Antibody mutations against a maleylpyruvate isomerase domain

An arginine, long and positively charged, sits on a helix just ahead of a histidine-bearing loop in the target, a maleylpyruvate isomerase N-terminal domain-containing protein from Nocardiopsaceae. The binder is an antibody Fv.

Target sequence: MTQPHETFLPRVRASQDALVTDLSRFRADDAWARKDSLLPGWSRGHVLTHLARQADAVSTMLERALAGELVAQYPGGEEQRSGDIERGAHRPVEVLLDDVATASRRLVTAAEAFPADRWDDDLLFRSGPRPAYQALVARWREVEIHRVDLGYGYRPEDWPEEFVAFVLPLELDRLPQRAPGVAVPEGHGDAAVLAWLLGRSDDPALPELPPWL

Starting heavy and light chains: VH: DVQLQESGPSLVKPSQTLSLTCSVTGDSITDGEWSWIRKFPGNRLEYMGYVFSSGFTFYNPSLKSRISITRDTSKNQYYLDLNSVTTEDTATYYCANDMPEYWGQGTLVTVSA VL: DIVLTQSPATLSVTPGNSVSLSCRASQSVFKGLHWYQQKSHESPRLLIKYIPQRASGIPSRFSGSGSGTDFTLSINSVETEDFGMYFCQQGYYADFTFGGGTKLEIK

A model of the two together, with the target as the first chain:
């Protein structure tokens, strides 16, 4: 029987490696990092910093749980989280990219060291207590969604099939409560529907949704 | 290129508000981050807080109830207000930019009755 | 708060010799560590940013190394102008902190 961490760790590794590879080939410079991402109010430096800090946060939760301690995902709260992102966003692009690569490797190392029989133990995520394997699910979502947000040419159509297959049903199940009376658009591919549900579509043919994030 | 200069009172009485101005030349305060740092007697440095290009501010939690950092982009100046000072706030106050990279000259502020 | 512990507190050296100054963080700050020099009656001067990068205009005899929790500032062939205070600072987290300093003085 395949455990959830056995499913998700390879997917996290592949998505993180693809991101790092894409950014190294793109030849990002400081000017690129200072420009707006596709997320309102965030530059590309903000998105990169967030990706690194999110990896560090879940890595710390896994590492501390091994030492017998449960720690909150963001122990300084939302003000500390926002401050860390703002501080990091203005750094040179080489530092930003190294930070993402280093934090991503740390997460994989922490997950590989985590005992196979403890992945169902609760950790203290930002959203509340959840099984530890959800650190891998959360990371996979962060990497794949924010690869689009970085605006380097990676699009929802480029999402791995298994990512769309995993996330789309979850977002569809939430749609009736989020936007009562809004029907799922017909005649669109699964990635396009998911991008719409996540607020990452600019297709004018699709109905507007209330803010998801 | 970038120069920062602190100005304000050198003596403040306990319970009053310490107000300082940083005047910046050679760069716009709408870019990067702009901070206040103080150095106590005995060479201990303490980061007080900063304002980012976006206008977002972050304060040292130990000062959070007493500190305000604001800016006037038309004058290319930013400000420190530290309320309810005590003798423990006696220090040399610096303004600085980015990581920090460039520092002002520093101004000694003594809090004394 | 991330505590930065600098050692030694005072380091006496004869000009021409090389020295190493230590900074230890209470938890990882990765490569987000900076080094400053402050001479008497002067403002701090940035030497090393985001280990191991030298700041603009800093002589090559200054170098920074380390990552995570253990960091070193090395000064090869100390010159008389190098005497003064040296501070490390972590800039990885928003609530950045400074070390207590190392005084470099003539032996």
């Amino acid at each position: 029987m395949t455990q959830p961490h056995e499913t998700f760790l390879p997917r996290v590794r592949a998505s993180q490696d693809a991101l790092v590879t894409d950014l190294s080939r793109f030849r990002a410079d400081d000017a690129w990092a200072r420009k707006d991402s596709l997320l309102p109010g965030w530059s590309r430096g903000h998105v990169l910093t967030h990706l690194a800090r999110q990896a560090d946060a879940v890595s710390t939760m896994l590492e501390r749980a091994l030492a017998g301690e449960l720690v909150a995902q963001y122990p300084g709260g939302e003000e500390q989280r926002s401050g860390d992102i703002e501080r990091g966003a203005h750094r040179p692009v080489e530092v930003l990219l190294d930070d993402v690569a280093t934090a991503s490797r740390r997460l994989v190392t922490a997950a590989e060291a985590f005992p196979a029989d403890r992945w169902d133990d609760d950790l203290l995520f930002r959203s509340g207590p959840r099984p530890a394997y959800q650190a891998l699910v959360a990371r996979w979502r962060e990497v794949e969604i924010h690869r689009v947000d970085l605006g380097y040419g990676y699009r929802p159509e480029d999402w791995p099939e298994e990512f769309v297959a995993f996330v789309l049903p979850l977002e569809l199940d939430r749609l009736p409560q989020r936007a009562p009376g809004v029907a799922v658009p017909e005649g669109h591919g699964d990635a396009a529907v998911l991008a719409w549900l996540l607020g990452r579509s600019d297709d004018p043919a699709l109905p507007e949704l209330p803010p998801w994030l | 290129d970038v120069q920062l200069q602190e100005s304000g009172p050198s003596l403040v009485k306990p319970s009053q508000t310490l107000s300082l101005t940083c005047s910046v030349t050679g760069d716009s305060i709408t870019d990067g981050e702009w901070s206040w740092i103080r150095k106590f007697p005995g060479n201990r440095l303490e980061y007080m807080g900063y304002v980012f290009s976006s206008g977002f501010t972050f304060y040292n939690p130990s000062l959070k109830s007493r500190i305000s950092i604001t800016r006037d982009t038309s004058k290319n100046q930013y400000y420190l207000d530290l309320n309810s000072v005590t003798t423990e706030d006696t220090a040399t106050y610096y303004c600085a930019n980015d990581m920090p990279e460039y520092w002002g000259q520093g101004t000694l502020v003594t809090v004394s009755a | 708060d991330i505590v930065l512990t600098q050692s030694p507190a005072t380091l006496s050296v004869t000009p021409g010799n090389s020295v190493s100054l230590s900074c230890r963080a209470s938890q990882s700050v990765f490569k987000g560590l900076h080094w400053y020099q402050q001479k008497s009656h002067e403002s701090p001067r940035l030497l090393i940013k985001y280990i191991p990068q030298r700041a603009s205009g800093i002589p090559s005899r200054f170098s920074g190394s380390g990552s995570g929790t253990d960091f070193t500032l090395s000064i090869n062939s100390v010159e008389t102008e190098d005497f003064g205070m040296y501070f490390c600072q972590q800039g990885y987290y928003a609530d950045f902190t400074f070390g207590g300093g190392t005084k470099l003085e003539i032996k």

All structures and binding effects here are computed estimates, not measurements. Numbering is sequential along each chain, and residues marked heavy or light are the antibody's. Each variant is built on and compared with the best design so far, called the template.

1. Q: Do heavy Phe52 to Leu and light Tyr92 to Phe make the antibody a weaker binder? A: Yes, it is predicted to be weaker. The mutations remove an aromatic ring from CDR-H2 and a hydroxyl from CDR-L3. Neither design has a reliable pose, so contacts cannot explain the difference. The starting design remains the template.

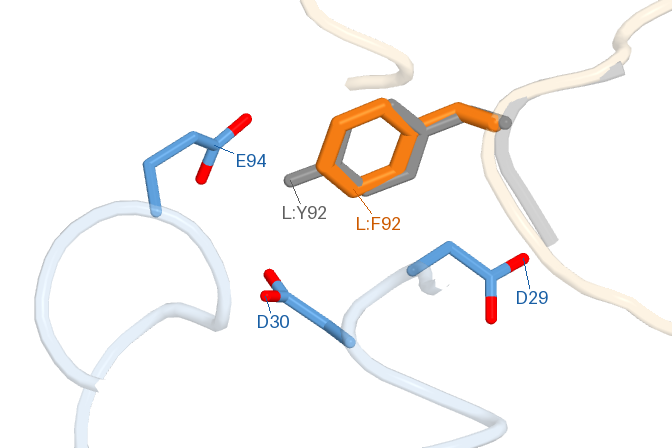
Light Tyr92 to Phe near target Asp29, Asp30 and Glu94, with the old binder overlaid on the new pose (old side chain gray, new orange, target blue). Throughout, dashed lines are the polar contacts of just the one model drawn; the text goes by what most predictions agree on, which may be fewer bonds.

2. Q: Does the variant with heavy Phe56 to Tyr and light Phe30 to Ser enhance binding? A: Yes, predicted binding improves greatly, and a credible pose emerges. Heavy Tyr56 lies against target Gly83 and Glu86, while light Ser30 grazes target Thr102. A more polar ring may suit this charged helix, and serine may relieve crowding, but their contributions cannot be separated. Both enter the template.

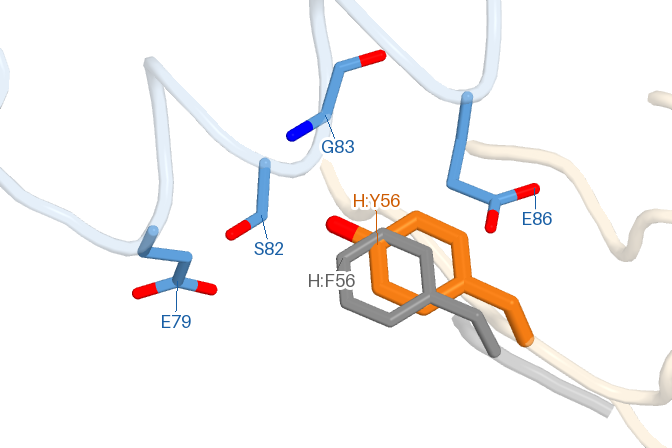
Heavy Phe56 to Tyr, with target Glu79, Ser82, Gly83 and Glu86.

3. Q: Are heavy Glu33 to Ser, light Tyr92 to Leu and light Tyr93 to Asn predicted to strengthen or weaken binding? A: To weaken it sharply. Heavy Glu33 forms a salt bridge with target Arg87, which serine only brushes. Light Tyr92 hydrogen-bonds to and rests against target Arg53, Asp56 and Asp99, whereas leucine keeps only the Arg53 packing. Light Asn93 gains a hydrogen bond to target Asp84 but loses tyrosine's contact with Arg53. The lost polar bonds probably outweigh that gain, and the template stands.

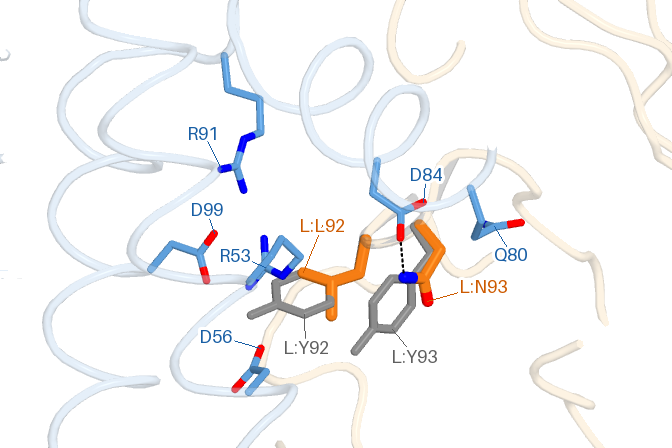
Light Tyr92 to Leu and Tyr93 to Asn, with target Arg53, Asp56, Asp84 and Asp99.

4. Q: Do heavy Phe58 to Tyr, light Asp95 to Glu and light Phe96 to Ile weaken binding? A: No, predicted binding is stronger. Light Ile96 packs against target Arg87, as phenylalanine does. Heavy position 58 gives up its packing on target Gln80 and Gly83. Light position 95 loses a hydrogen bond to Gln80 but no longer places a negative charge near target Asp84. Less repulsion may help, yet the contacts explain the gain poorly, since heavy Asp98 and Met99 also lose backbone hydrogen bonds to Arg87. All three mutations are carried forward.

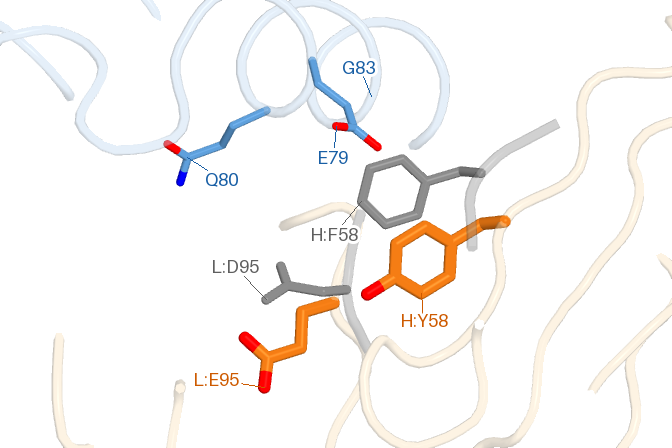
Heavy Phe58 to Tyr and light Asp95 to Glu, with target Glu79, Gln80 and Gly83.

5. Q: Does combining heavy Thr57 to Ile, light Ile51 to Val and light Ile96 to Phe enhance binding? A: No, predicted binding falls steeply and the pose becomes uncertain. Of the replaced residues, only light Ile96 steadily touches the target, at Arg87. That casts suspicion on the returning phenylalanine, although the previous template accommodates it. The variant is dropped.

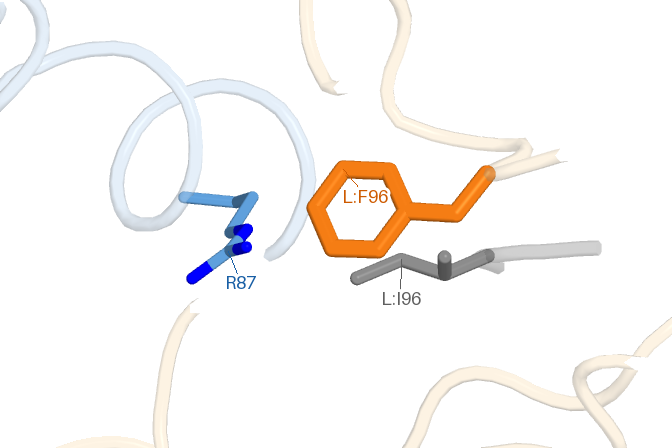
Light Ile96 to Phe, with target Arg87.

6. Q: Are light Gln53 to Arg, Ala94 to Thr and Ile96 to Phe expected to strengthen or weaken binding? A: To weaken it greatly, leaving no dependable pose. In the template, light Gln53 skims target Val95, and light Ala94 sits against target Gly83 with a backbone hydrogen bond to target Asp84. Branched threonine may crowd that close approach, but the other mutations could equally be responsible. None is kept.

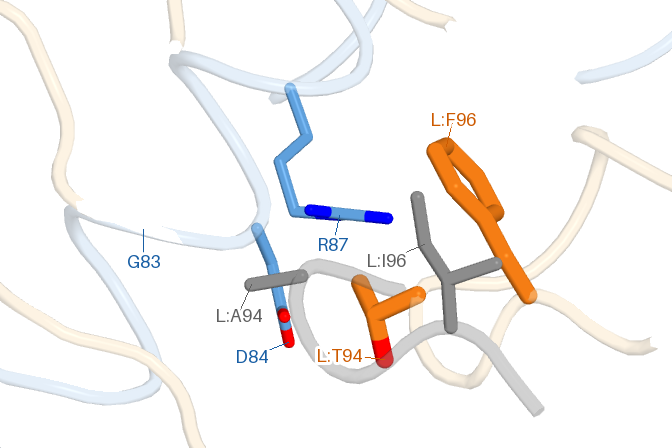
Light Ala94 to Thr and Ile96 to Phe, with target Gly83, Asp84 and Arg87.

7. Q: Do heavy Phe52 to Leu and light Gly91 to Asp make a weaker binder? A: Yes, a much weaker one in the model. Heavy Phe52 contacts target Arg87 and His90, while leucine retains only His90. Light Asp91 forms a salt bridge to Arg87 in place of glycine's backbone hydrogen bond, and light Tyr93 loses its packing on target Arg53. The new charge pair apparently cannot make up for the disturbed fit, so the template stays.

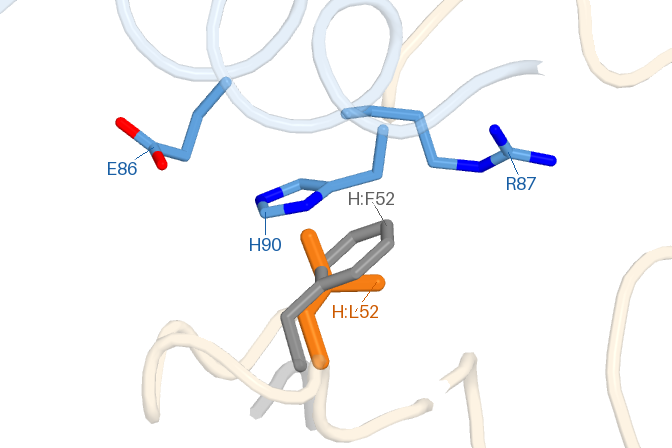
Heavy Phe52 to Leu, with target Glu86, Arg87 and His90.

8. Q: Does the variant with light Gln53 to Arg and Ile96 to Phe enhance binding? A: No, computed binding is far poorer, with no trustworthy pose. This is variant 6 with light Ala94 left intact, so the threonine is not needed for a large loss. Either the arginine near target Val95 or the ring near target Arg87 could be the cause. The template is unchanged.

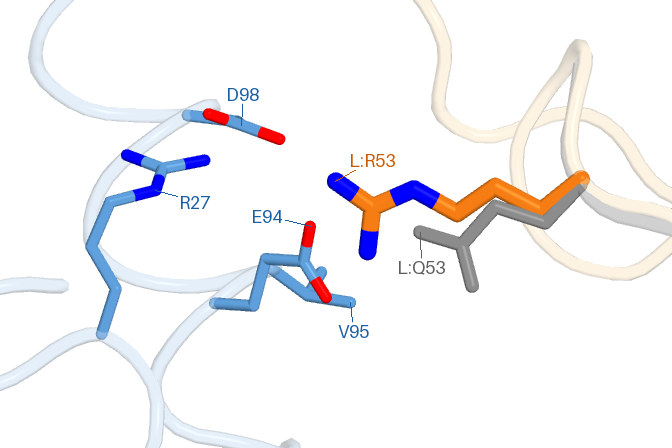
Light Gln53 to Arg, overlaid on the earlier design's pose, with target Arg27, Glu94, Val95 and Asp98.

9. Q: Are heavy Glu33 to Asp, light Ser30 to Asn and light Gly91 to Ala predicted to strengthen or weaken binding? A: To weaken it substantially. Heavy Asp33 keeps the charge but, probably being too short, loses the salt bridge to target Arg87. Light Ala91 lacks glycine's backbone hydrogen bond to that arginine, and heavy Tyr50 also stops packing against it. Closer contact between light Asn30 and target Thr102 does not appear to compensate. The variant is set aside.

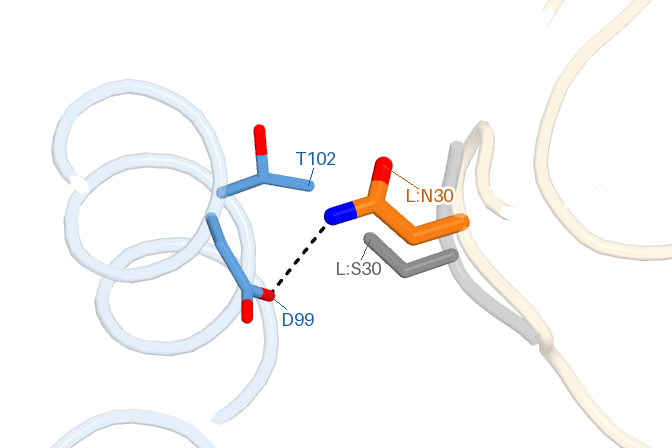
Light Ser30 to Asn, with target Asp99 and Thr102.

10. Q: Do heavy Tyr56 to Gly and light Tyr92 to Phe weaken binding? A: Yes, severely by prediction, and the pose is no longer reliable. Glycine removes the ring that covers target Gly83 and Glu86. Phenylalanine keeps its ring but has no hydroxyl for hydrogen bonding among target Arg53, Asp56 and Asp99. Either loss could matter, and both tyrosines stay.

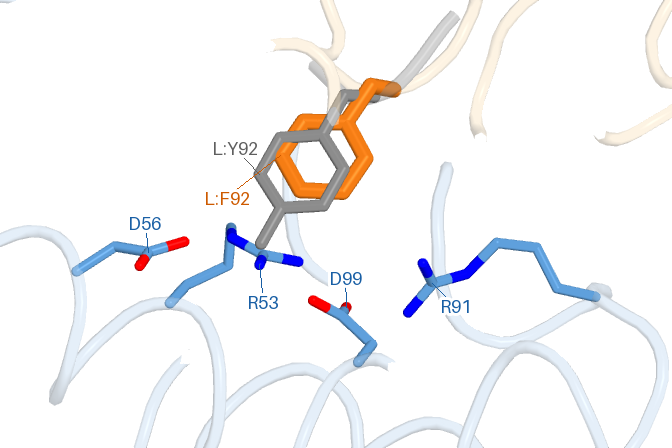
Light Tyr92 to Phe, with target Arg53, Asp56, Arg91 and Asp99.

11. Q: Does pairing heavy Ser53 to Asn with light Ile96 to Phe enhance binding? A: No, predicted binding drops heavily and no clear pose remains. Heavy Ser53 has no lasting target contact, whereas light Ile96 lies against target Arg87. Every return to phenylalanine so far fares badly, suggesting that this template prefers isoleucine, though the mutation is never tested alone. The template holds.

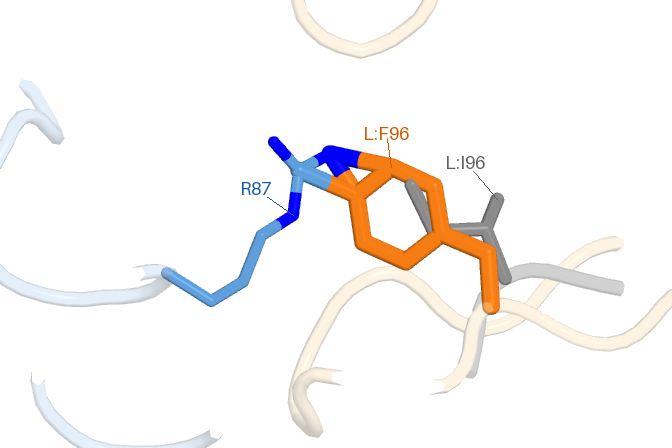
Light Ile96 to Phe, with target Arg87.

12. Q: Are light Gly91 to Tyr and Tyr93 to Ile expected to strengthen or weaken binding? A: To weaken it markedly, with the pose left in doubt. A large ring may not fit where light Gly91 brings its backbone up to target Arg87. Isoleucine also lacks the flat surface that light Tyr93 offers target Arg53 and Asp84. Neither mutation is adopted.

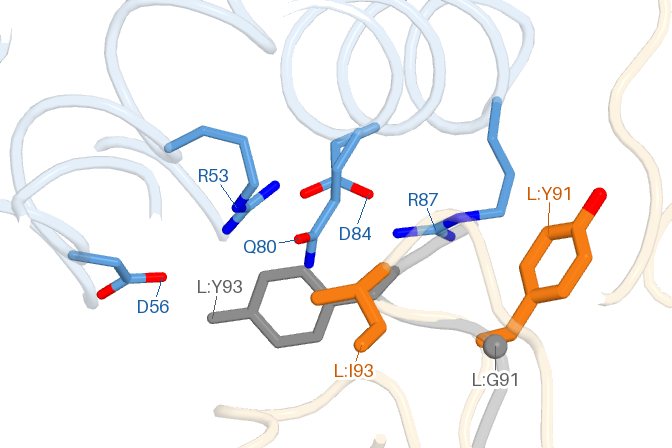
Light Tyr93 to Ile and Gly91 to Tyr, with target Arg53, Asp84 and Arg87.

13. Q: Do light Tyr50 to Lys and Gln53 to Phe make a weaker binder? A: Yes, the model finds it far weaker and cannot place it reliably. Light Tyr50 leans on target Arg91 and Val95, so lysine would trade ring packing for a positive charge near an arginine. Light Gln53 only grazes Val95, leaving phenylalanine's role unclear. The template is retained.

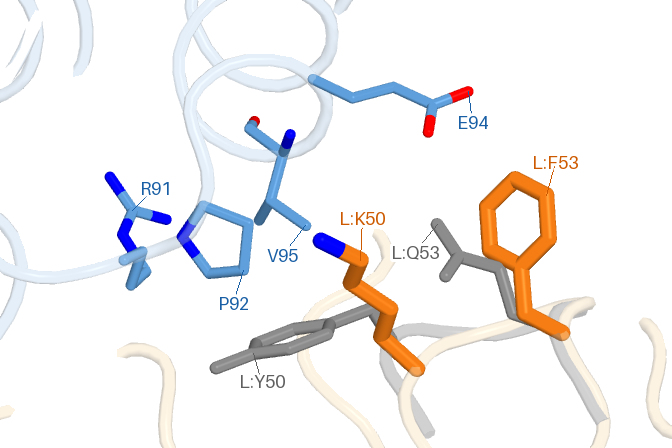
Light Tyr50 to Lys and Gln53 to Phe, overlaid on the earlier design's pose, with target Arg91, Pro92, Glu94 and Val95.

14. Q: Does the variant with heavy Tyr56 to Phe, light Tyr93 to Arg and light Ile96 to Arg enhance binding? A: No, predicted binding is much reduced, without a convincing pose. The new arginines replace residues that pack against target Arg53 and Arg87, making charge repulsion a plausible cause. Heavy position 56 also loses its hydroxyl near target Glu86. These mutations are discarded.

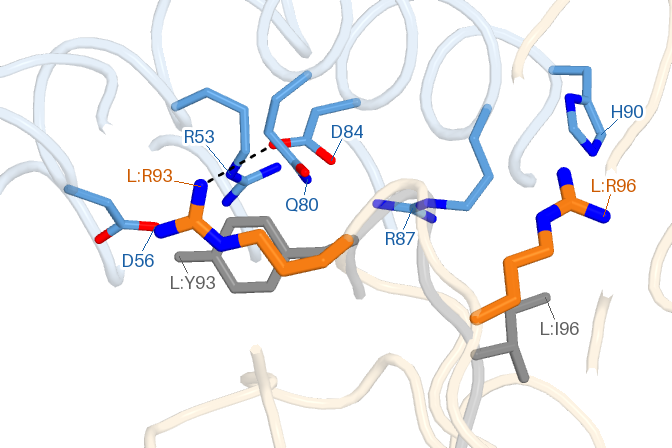
Light Tyr93 to Arg and Ile96 to Arg, with target Arg53, Asp56, Asp84 and Arg87.

The best design overall is variant 4, which carries heavy Tyr56 and Tyr58 with light Ser30, Glu95 and Ile96. Its interface is confidently modelled, and it is predicted to bind far better than the start.

Final sequences: VH: DVQLQESGPSLVKPSQTLSLTCSVTGDSITDGEWSWIRKFPGNRLEYMGYVFSSGYTYYNPSLKSRISITRDTSKNQYYLDLNSVTTEDTATYYCANDMPEYWGQGTLVTVSA VL: DIVLTQSPATLSVTPGNSVSLSCRASQSVSKGLHWYQQKSHESPRLLIKYIPQRASGIPSRFSGSGSGTDFTLSINSVETEDFGMYFCQQGYYAEITFGGGTKLEIK

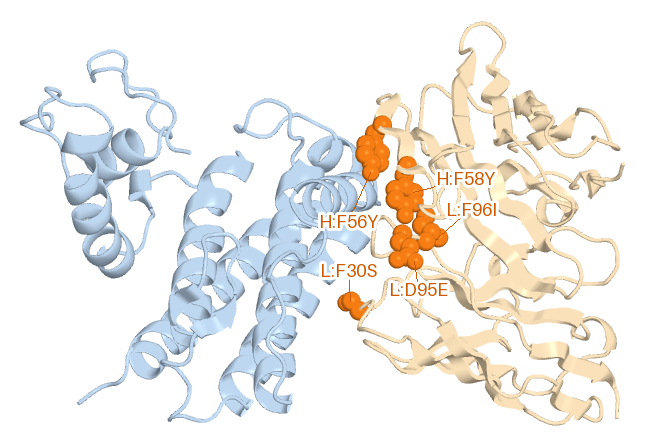
The final complex, with the target pale blue, the binder pale orange and side chains that differ from the start as orange spheres.

What does this target want from a binder? Since mutations always come in groups, each preference is an inference. The predictions favor surrounding target Arg87 with a glutamate long enough to reach it at heavy 33, aromatic rings at heavy 50 and 52, isoleucine at light 96 and glycine at light 91.

Elsewhere they favor tyrosines, whose rings and hydroxyls suit a charged surface. Light Tyr92 meets target Arg53, Asp56 and Asp99, light Tyr93 meets Arg53 and Asp84, light Tyr50 meets Arg91 and Val95, and heavy Tyr56 meets Gly83 and Glu86. Small light Ala94 fits against target Gly83, and heavy Lys64 adds a framework salt bridge to target Glu79.

The predictions argue against shortening heavy Glu33, adding a side chain at light 91, restoring light Phe96, stripping rings or hydroxyls from the contacting tyrosines, and introducing positive charges beside the target's arginines.